# Replacements in an antibody Fv against YjqA

The target is YjqA, an uncharacterized protein from Bacillus subtilis. Its site spans helix, strand and loop, combining hydrophobic side chains with acidic and basic ones.

Target sequence: MGFIDGLLGNASTLSTAAVQEELAHILLEGEKVEAAFKLVRDLIVFTDKRLILVDKQGITGKKTEFQSIPYKSISRFSVETAGRFDLDSELKIWISGAELPAVSKQFKKDESIYDIQKVLAAVCM

Starting Fv: VH: QVQLVQSGAEVKKPGASVKVSCKAFGYEFTLSPLHWVRQAPGQGLEWVGWIDPFSGDTNYAQKFQGRVTMTRDTSISTAYMELSRLRSDDTAVYYCARDRFTLNLLDIWGQGTMVTVSS VL: DIQMTQSPSSVSASVGDRVTIACRASESIDKYLNWYQQRPGKAPQLLIYAASTLQSGVPSRFSGSGSGTDFTLTINSLQPEDFATYYCQQSLSNSDTFGGGTKLEIK

Modelled complex:
């Protein structure tokens, strides 16, 4: 269902069509990318079914991890900012039963953290 | 159509600098890293480095460290490679190539830019 | 840097032959190995990625195999258009490196 598109319009930092093509080998048939955000070494991708975190691992950044988080397993999330000029913001996402965040991502004066937070609120409630 | 279009051939003297451009068409420029690869006449492919157009981060082969600078202008989907203090053995065709972010491969190559360094 | 060694440096073969080209990495690169074809005067073109996966539009007579340090490119039933130089490339490290190339000459 295109709930995210209807709620936030075009909130992505990336073309959803481009990300749909890039992740074709991971997505289910019929699964739609609804929002996508690029961080320095990562993608944060919201589909109509799940949150997909694409993480470039290691010193080289060439090994790629695809972490799928069902929206129902997200138990809480937080946005932390500091001071009037926030050079860094931090997004944390917890899954059910975990004490430590499953996701911890830094944003350097990147307004997309606010759009991401809104998408998380929409898909978790 | 997805393609990379490079600037034209250059002839330079030793000690000079050259700046080659690579303009992207038909895909999300900031999603995919862009590599530069050169080929001296009659020789094999030699990796020069890459740039992430999203962040501007770069990584250069040790051989070129200190002489190469890679930049980009995301507003016109264009990447640049500048090589300074040119030597005759820098004579080569310089290619740009798109790295697929999740697949670690160079699937689209520019047409190449011949750089000739001669006295 | 990871060094890539290709062999042979050249090979001469007839149309219809089966040709194999070897590529060896100086350390394990898992299956992060790509193959490129370069026809004379042209830019390289991707043939195979992840050691064995054919790029879209590549004829099925091309195949790749291997993992770790030893890899092969095989061309079954060689065609005249396969006259080219073939390069392997490791894509595991941040500093991508190419093999020295194998020139395939058609008899």
């Amino acid at each position: 269902m295109g709930f995210i598109d209807g709620l936030l319009g075009n909130a992505s930092t990336l073309s959803t069509a481009a990300v749909q093509e890039e992740l074709a080998h991971i997505l289910l048939e019929g699964e739609k990318v609804e929002a996508a955000f690029k961080l320095v070494r990562d993608l944060i991708v919201f589909t109509d079914k799940r949150l997909i975190l694409v993480d470039k691992q290691g010193i080289t950044g060439k090994k790629t991890e695809f972490q799928s988080i069902p929206y129902k397993s997200i138990s809480r999330f937080s946005v932390e900012t500091a001071g009037r000029f926030d050079l860094d913001s931090e997004l944390k996402i917890w899954i059910s039963g975990a004490e430590l965040p499953a996701v911890s991502k830094q944003f350097k004066k990147d307004e997309s953290i606010y759009d991401i937070q809104k998408v998380l609120a929409a898909v978790c409630m | 159509q997805v393609q990379l279009v490079q600037s034209g051939a250059e002839v330079k003297k030793p000690g000079a600098s050259v700046k080659v451009s690579c303009k992207a068409f038909g895909y999300e420029f900031t999603l995919s890293p862009l590599h530069w690869v050169r080929q001296a006449p009659g020789q094999g492919l030699e990796w020069v480095g890459w740039i992430d157009p999203f962040s501007g981060d770069t990584n250069y082969a040790q051989k070129f460290q200190g002489r190469v600078t890679m930049t980009r202008d995301t507003s016109i989907s264009t990447a640049y490679m500048e090589l300074s203090r040119l030597r005759s053995d820098d004579t080569a065709v310089y290619y740009c190539a798109r790295d697929r972010f999740t697949l670690n491969l160079l699937d689209i190559w520019g047409q190449g830019t011949m750089v000739t360094v001669s006295s | 840097d990871i060094q890539m060694t290709q062999s042979p440096s050249s090979v001469s073969a007839s149309v219809g032959d089966r040709v194999t080209i070897a590529c060896r990495a100086s350390e394990s690169i898992d299956k992060y190995l790509n193959w490129y074809q370069q026809r004379p005067g042209k830019a390289p073109q991707l043939l195979i990625y992840a050691a064995s996966t054919l790029q879209s539009g590549v004829p099925s007579r091309f195949s790749g195999s291997g993992s770790g340090t030893d890899f092969t490119l095989t061309i079954n039933s060689l065609q005249p258009e396969d006259f080219a130089t073939y390069y392997c490339q490791q894509s595991l490290s941040n500093s991508d490196t190419f093999g020295g190339g194998t020139k395939l000459e058609i008899k």

All structures and binding effects here are computed, not measured. Binder residues carry H: (heavy chain) or L: (light chain), target residues have no prefix, and numbering is sequential along each chain. Each trial modifies the reference, the best design so far, and is compared with it.

## H:Phe54His + H:Asn104Pro + L:Ser93Thr

Problem: Could H:Phe54His + H:Asn104Pro + L:Ser93Thr weaken the interaction?

Solution: Yes, weaker binding is predicted, so the reference stays. No reliable pose emerges. Originally, H:Phe54 rests against Lys38, Leu39 and Val40, H:Asn104 hydrogen-bonds to Lys56 and the Lys62 backbone, and L:Ser93 grazes Thr60 and Lys62. Proline cannot reproduce asparagine's hydrogen bonds, but any of these replacements could be responsible.

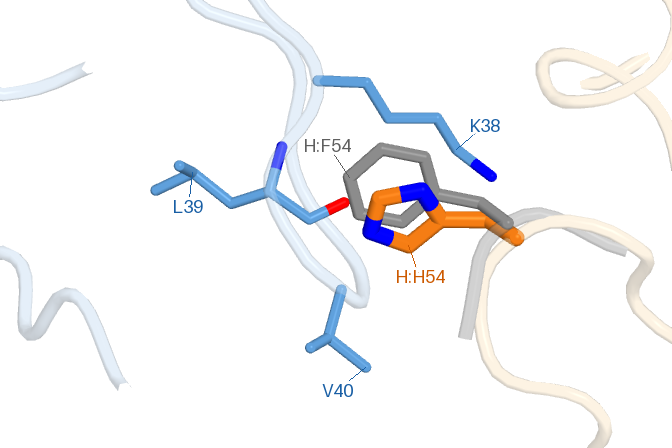
H:Phe54His, with the old side chain gray, the new one orange, and target Lys38, Leu39 and Val40 blue. Dashes in these pictures mark polar contacts in a single prediction; only those that persist from model to model count as bonds in the text.

## L:Ser91Tyr

Problem: After L:Ser91Tyr, does binding go down?

Solution: Yes, predicted binding drops, and the serine stays. This CDR-L3 residue only brushes Lys62. Tyrosine may be too bulky here, although the variant's pose is too uncertain to tell.

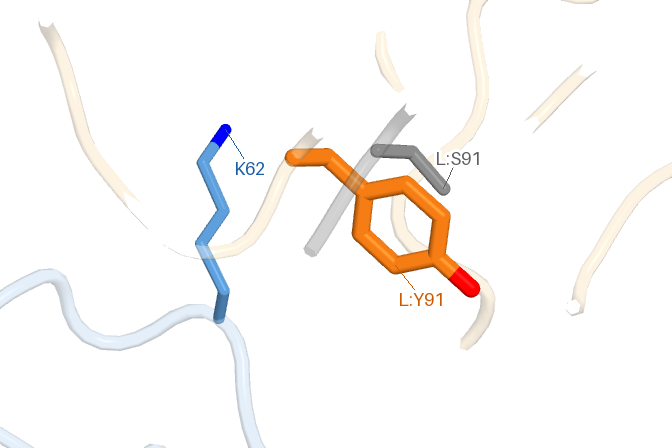
L:Ser91Tyr with target Lys62.

## H:Glu28Phe

Problem: What is the predicted binding consequence of H:Glu28Phe?

Solution: Decline. The reference keeps its CDR-H1 glutamate, which lies against Leu14. Phenylalanine might seem a natural partner for leucine, but the variant cannot be placed reliably, leaving the loss unexplained.

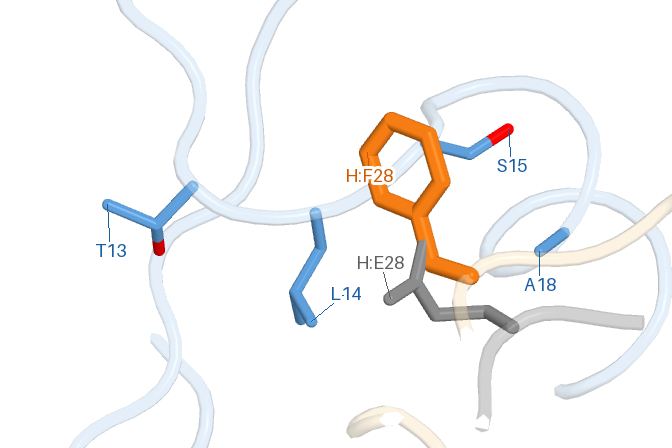
H:Glu28Phe with target Thr13, Leu14, Ser15 and Ala18.

## H:Asp57Leu + H:Leu103Arg + L:Leu92Tyr

Problem: Is H:Asp57Leu + H:Leu103Arg + L:Leu92Tyr a stronger binder than the reference?

Solution: Yes, it is predicted to be slightly stronger and becomes the reference. H:Asp57 grazes Val40, whereas its leucine successor finds no stable partner. H:Arg103 preserves the packing against His25, and L:Tyr92 keeps both the backbone hydrogen bond to Thr60 and the contact with Lys63. Elsewhere, H:Trp50 meets Arg41 and H:Glu28 leaves Leu14. No single replacement can take the credit.

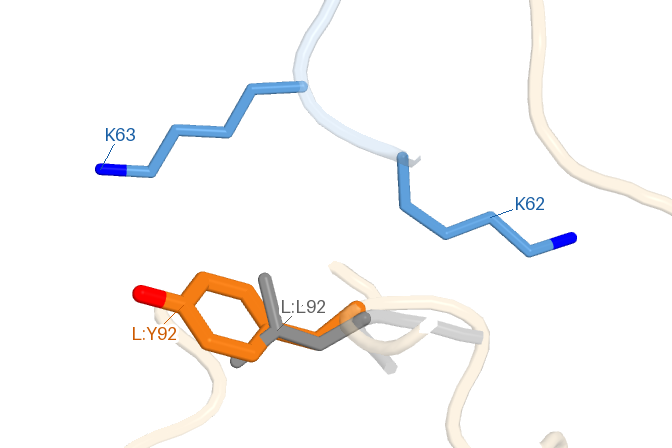
L:Leu92Tyr with target Lys62 and Lys63.

## H:Phe54His

Problem: Could H:Phe54His alone weaken the interaction?

Solution: Yes, it is expected to, and phenylalanine stays. Both rings lie against Lys38 from CDR-H2, and histidine adds a hydrogen bond to that residue's backbone. Despite new CDR-H1 contacts, H:Trp50 loses Arg41, H:Phe101 loses Lys38, and H:Asn104 loses its bond to Lys56. These losses may outweigh the gains.

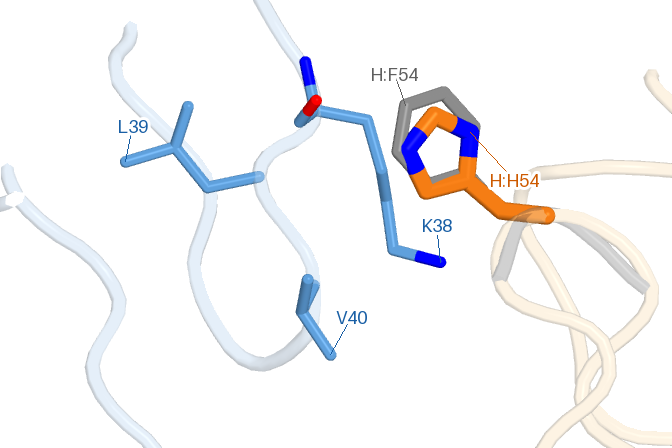
H:Phe54His with target Lys38, Leu39 and Val40.

## L:Asn94Leu

Problem: Could L:Asn94Leu give the binder a tighter hold?

Solution: No, the modelled hold stays similar, and the reference is unchanged. Either CDR-L3 residue sits against Thr60 and Gly61. Leucine adds a backbone-to-backbone hydrogen bond with Thr60, but packing on Arg41, Lys38 and Lys63 is lost elsewhere, perhaps cancelling the benefit.

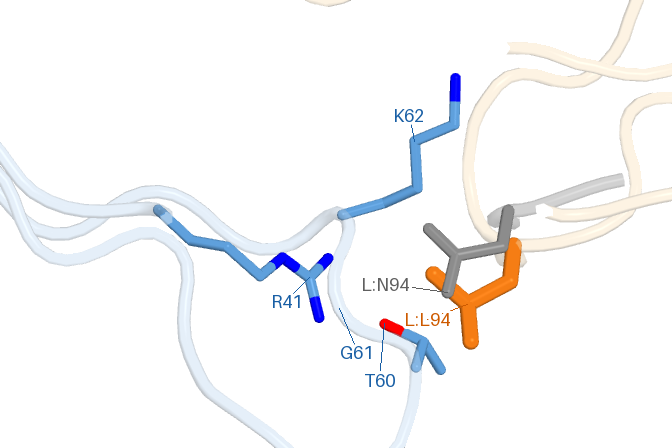
L:Asn94Leu with target Arg41, Thr60, Gly61 and Lys62.

## H:Arg100Asn

Problem: Does binding fall after H:Arg100Asn?

Solution: Yes, predicted binding falls sharply, so arginine stays. In CDR-H3, H:Arg100 forms a salt bridge with Glu22 on the target helix. Asparagine is shorter and neutral, and the variant has no dependable pose. The charge pair therefore appears to be an anchor.

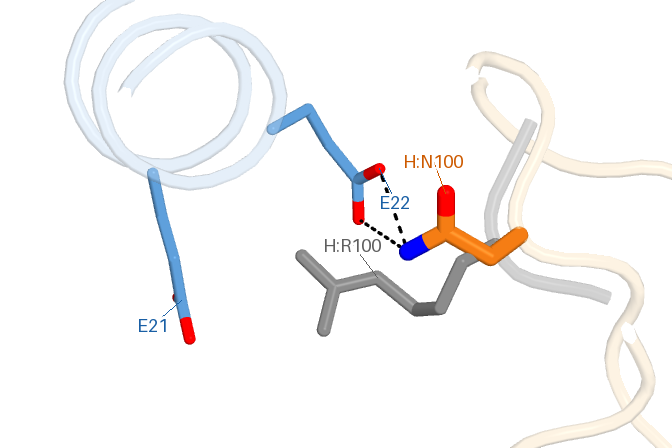
H:Arg100Asn with target Glu21 and Glu22.

## H:Asn104Asp

Problem: Which word describes the predicted binding effect of H:Asn104Asp?

Solution: Improvement. This variant becomes the reference. The CDR-H3 asparagine hydrogen-bonds to Lys56 and the Lys62 backbone, whereas aspartate makes a salt bridge with Lys56 and a hydrogen bond to Thr64. The H:Thr30 backbone also gains a bond to Lys38. Adding negative charge beside a lysine, with almost no change in shape, plausibly explains the gain.

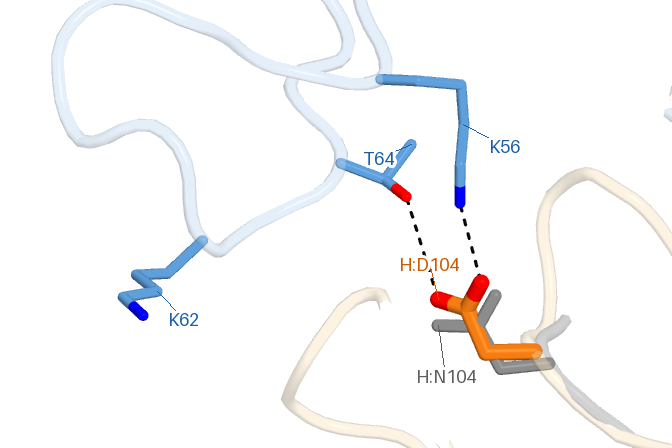
H:Asn104Asp with target Lys56, Lys62 and Thr64.

## L:Tyr92Phe

Problem: Does the L:Tyr92Phe variant bind more strongly than the reference?

Solution: No, computed binding is about equivalent, and tyrosine stays. In the current reference it leans on Lys62, while phenylalanine leans on Thr60 and bonds backbone to backbone with Lys62. H:Asp99 gains a salt bridge to Lys62 and H:Arg103 a hydrogen bond to His25, but H:Phe101 loses its backbone bond to Glu22. The tyrosine hydroxyl seems dispensable.

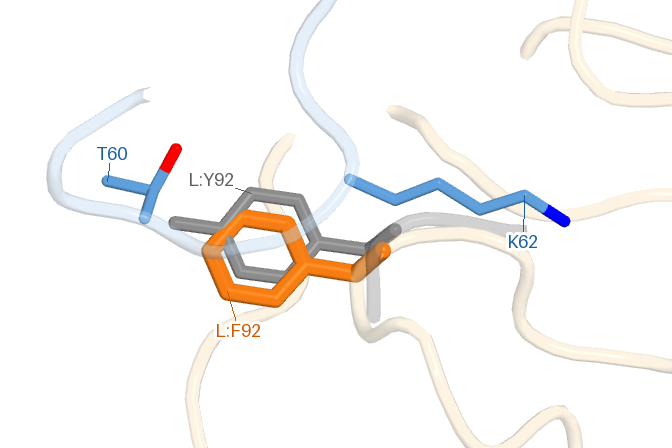
L:Tyr92Phe with target Thr60 and Lys62.

## H:Pro33Tyr + H:Trp50Asp + H:Asp52Val

Problem: Could H:Pro33Tyr + H:Trp50Asp + H:Asp52Val tighten the hold?

Solution: No, a far looser hold is predicted, and the reference stands. Beforehand, H:Pro33 skims Arg41, H:Trp50 packs against it, and H:Asp52 forms a salt bridge with Lys38. The variant has no trustworthy pose. Removing the large ring, losing the bridge or crowding the site with tyrosine could each contribute.

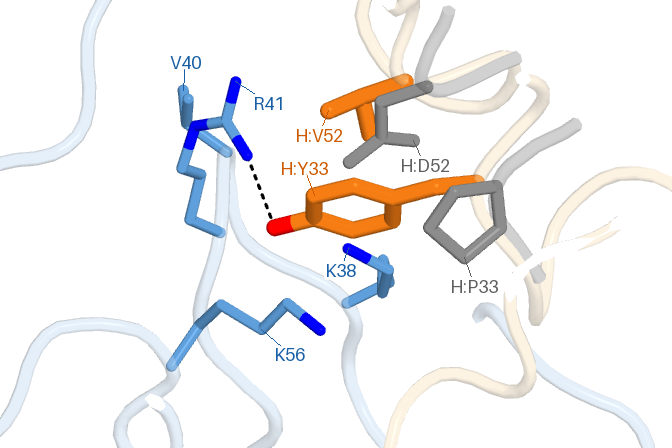
H:Pro33Tyr + H:Asp52Val with target Lys38, Val40, Arg41 and Lys56.

## H:Arg103Leu

Problem: Could H:Arg103Leu weaken the interaction?

Solution: Unlikely; predicted binding stays similar, and the reference keeps arginine. Arginine hydrogen-bonds to the Glu22 backbone and rests on His25, which leucine hardly reaches. H:Thr102 also loses its bond to the Glu22 backbone, but new contacts may compensate, including a salt bridge from H:Asp52 to Arg41. Arginine thus seems optional in this background.

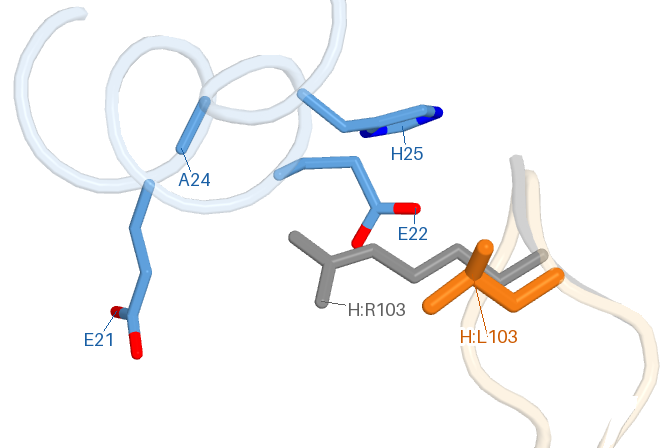
H:Arg103Leu with target Glu21, Glu22, Ala24 and His25.

## H:Leu31Met + H:Phe101Glu + H:Arg103Ser

Problem: After H:Leu31Met + H:Phe101Glu + H:Arg103Ser, does binding go down?

Solution: Yes, computed binding drops steeply, and none of these replacements is kept. No credible pose results. In the reference, H:Leu31 contacts Ala18, Glu22 and Leu43, while H:Arg103 engages Glu22 and His25. H:Phe101 nestles among Lys38, Arg41, Asp42, Leu43, Val54 and Lys56. Burying glutamate in that partly hydrophobic patch may be costly, but this trial does not isolate it.

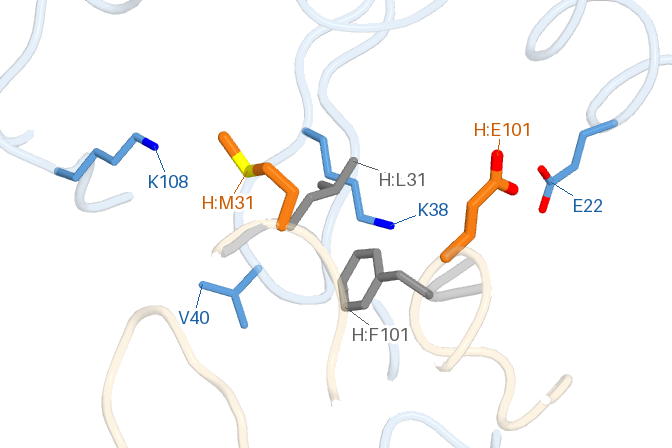
H:Phe101Glu + H:Leu31Met, with the old binder overlaid on the new pose, and target Glu22, Lys38, Val40 and Lys108.

## H:Pro33Asp

Problem: What is the expected binding consequence of H:Pro33Asp?

Solution: Improvement. The variant is the new reference. Where the CDR-H1 proline only brushes Arg41, aspartate forms a salt bridge with it. H:Asp52 now bridges to Arg41 too, and H:Leu31 reaches Val19, although H:Thr30 loses its bond to Lys38. Surrounding the arginine with carboxylates probably accounts for the gain.

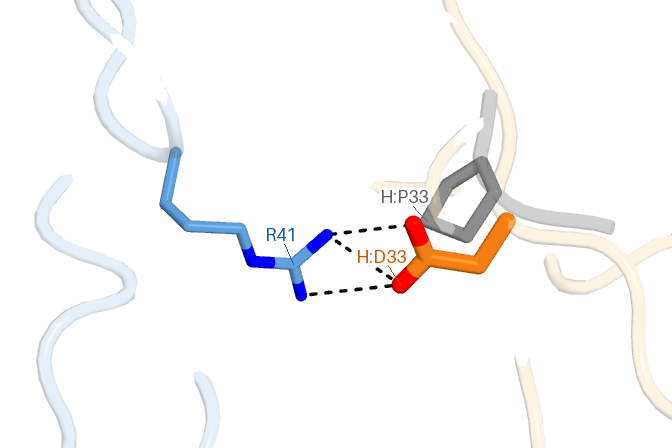
H:Pro33Asp with target Arg41.

## L:Ser93Thr

Problem: Is the L:Ser93Thr variant a stronger binder than the reference?

Solution: No, the prediction is that it is probably weaker, so serine stays. Both residues merely skim the target loop around Gly61. H:Asp99 loses its salt bridge to Lys63, and contacts with Val19 and Val40 disappear, while others form with Lys38, Leu39 and Lys62. These scattered changes offer no clear cause.

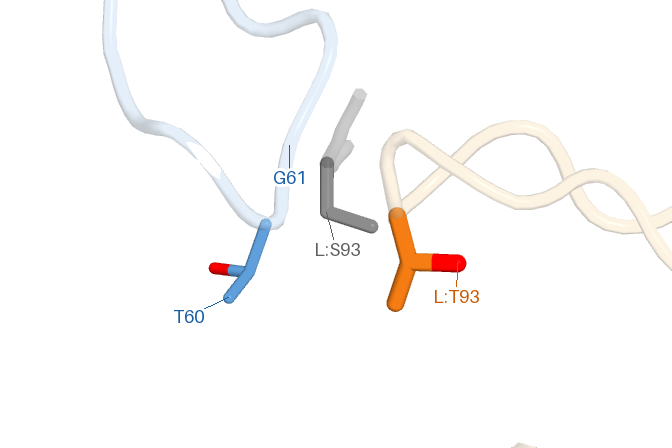
L:Ser93Thr with target Thr60 and Gly61.

## H:Phe101Ala

Problem: Could H:Phe101Ala give a tighter hold on the target?

Solution: No, the predicted hold is slightly looser, and phenylalanine stays. Alanine gives up packing against Lys38, Arg41, Leu43 and Lys56 and settles against Glu22 as the pose shifts. The backbone hydrogen bonds to Glu22 and Lys56 survive, and CDR-H1 gains contact with Leu14, which may explain why losing the ring costs so little.

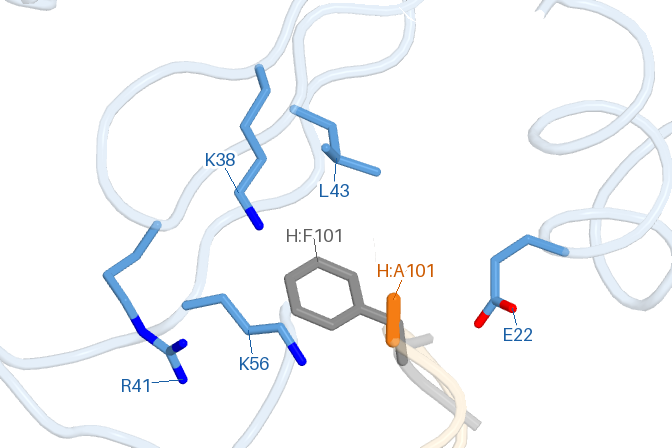
H:Phe101Ala with target Glu22, Lys38, Arg41, Leu43 and Lys56.

## The resulting design

The best design carries H:Pro33Asp + H:Asp57Leu + H:Leu103Arg + H:Asn104Asp + L:Leu92Tyr. It is predicted to bind far better than the starting Fv, with moderate confidence in its modelled interface.

Final Fv: VH: QVQLVQSGAEVKKPGASVKVSCKAFGYEFTLSDLHWVRQAPGQGLEWVGWIDPFSGLTNYAQKFQGRVTMTRDTSISTAYMELSRLRSDDTAVYYCARDRFTRDLLDIWGQGTMVTVSS VL: DIQMTQSPSSVSASVGDRVTIACRASESIDKYLNWYQQRPGKAPQLLIYAASTLQSGVPSRFSGSGSGTDFTLTINSLQPEDFATYYCQQSYSNSDTFGGGTKLEIK

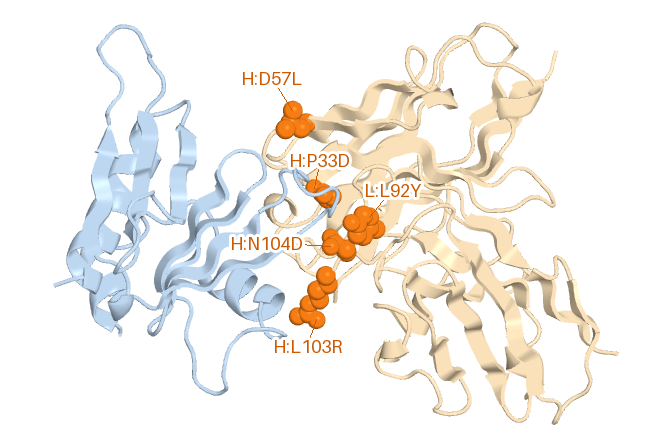
The final complex, with the target pale blue, the binder pale orange and side chains that differ from the start as orange spheres.

## What YjqA wants from a binder

The predictions favor short acidic side chains facing the target's basic residues. H:Asp33 at Arg41 and H:Asp104 at Lys56 each help as single replacements. In the final model, H:Asp52 also pairs with Lys38 and Arg41, L:Asp30 with Lys62, and H:Asp99 and L:Asp96 with Lys63. Opposite the acidic Glu22, the predictions strongly favor arginine at H:100, with H:Thr102 hydrogen-bonding alongside.

Packing comes largely from H:Leu31, H:Trp50, H:Phe54, H:Phe101 and H:Thr102. Phenylalanine is preferred to histidine at H:54 and, slightly, to alanine at H:101. There is more freedom at H:103 (arginine or leucine), L:92 (tyrosine or phenylalanine) and L:94 (asparagine or leucine).

The predictions disfavor asparagine at H:100, phenylalanine at H:28, tyrosine at L:91 and probably threonine at L:93. They also weigh heavily against the combinations that remove H:Trp50 and H:Asp52 or put glutamate at H:101, although the individual contributions there remain unresolved.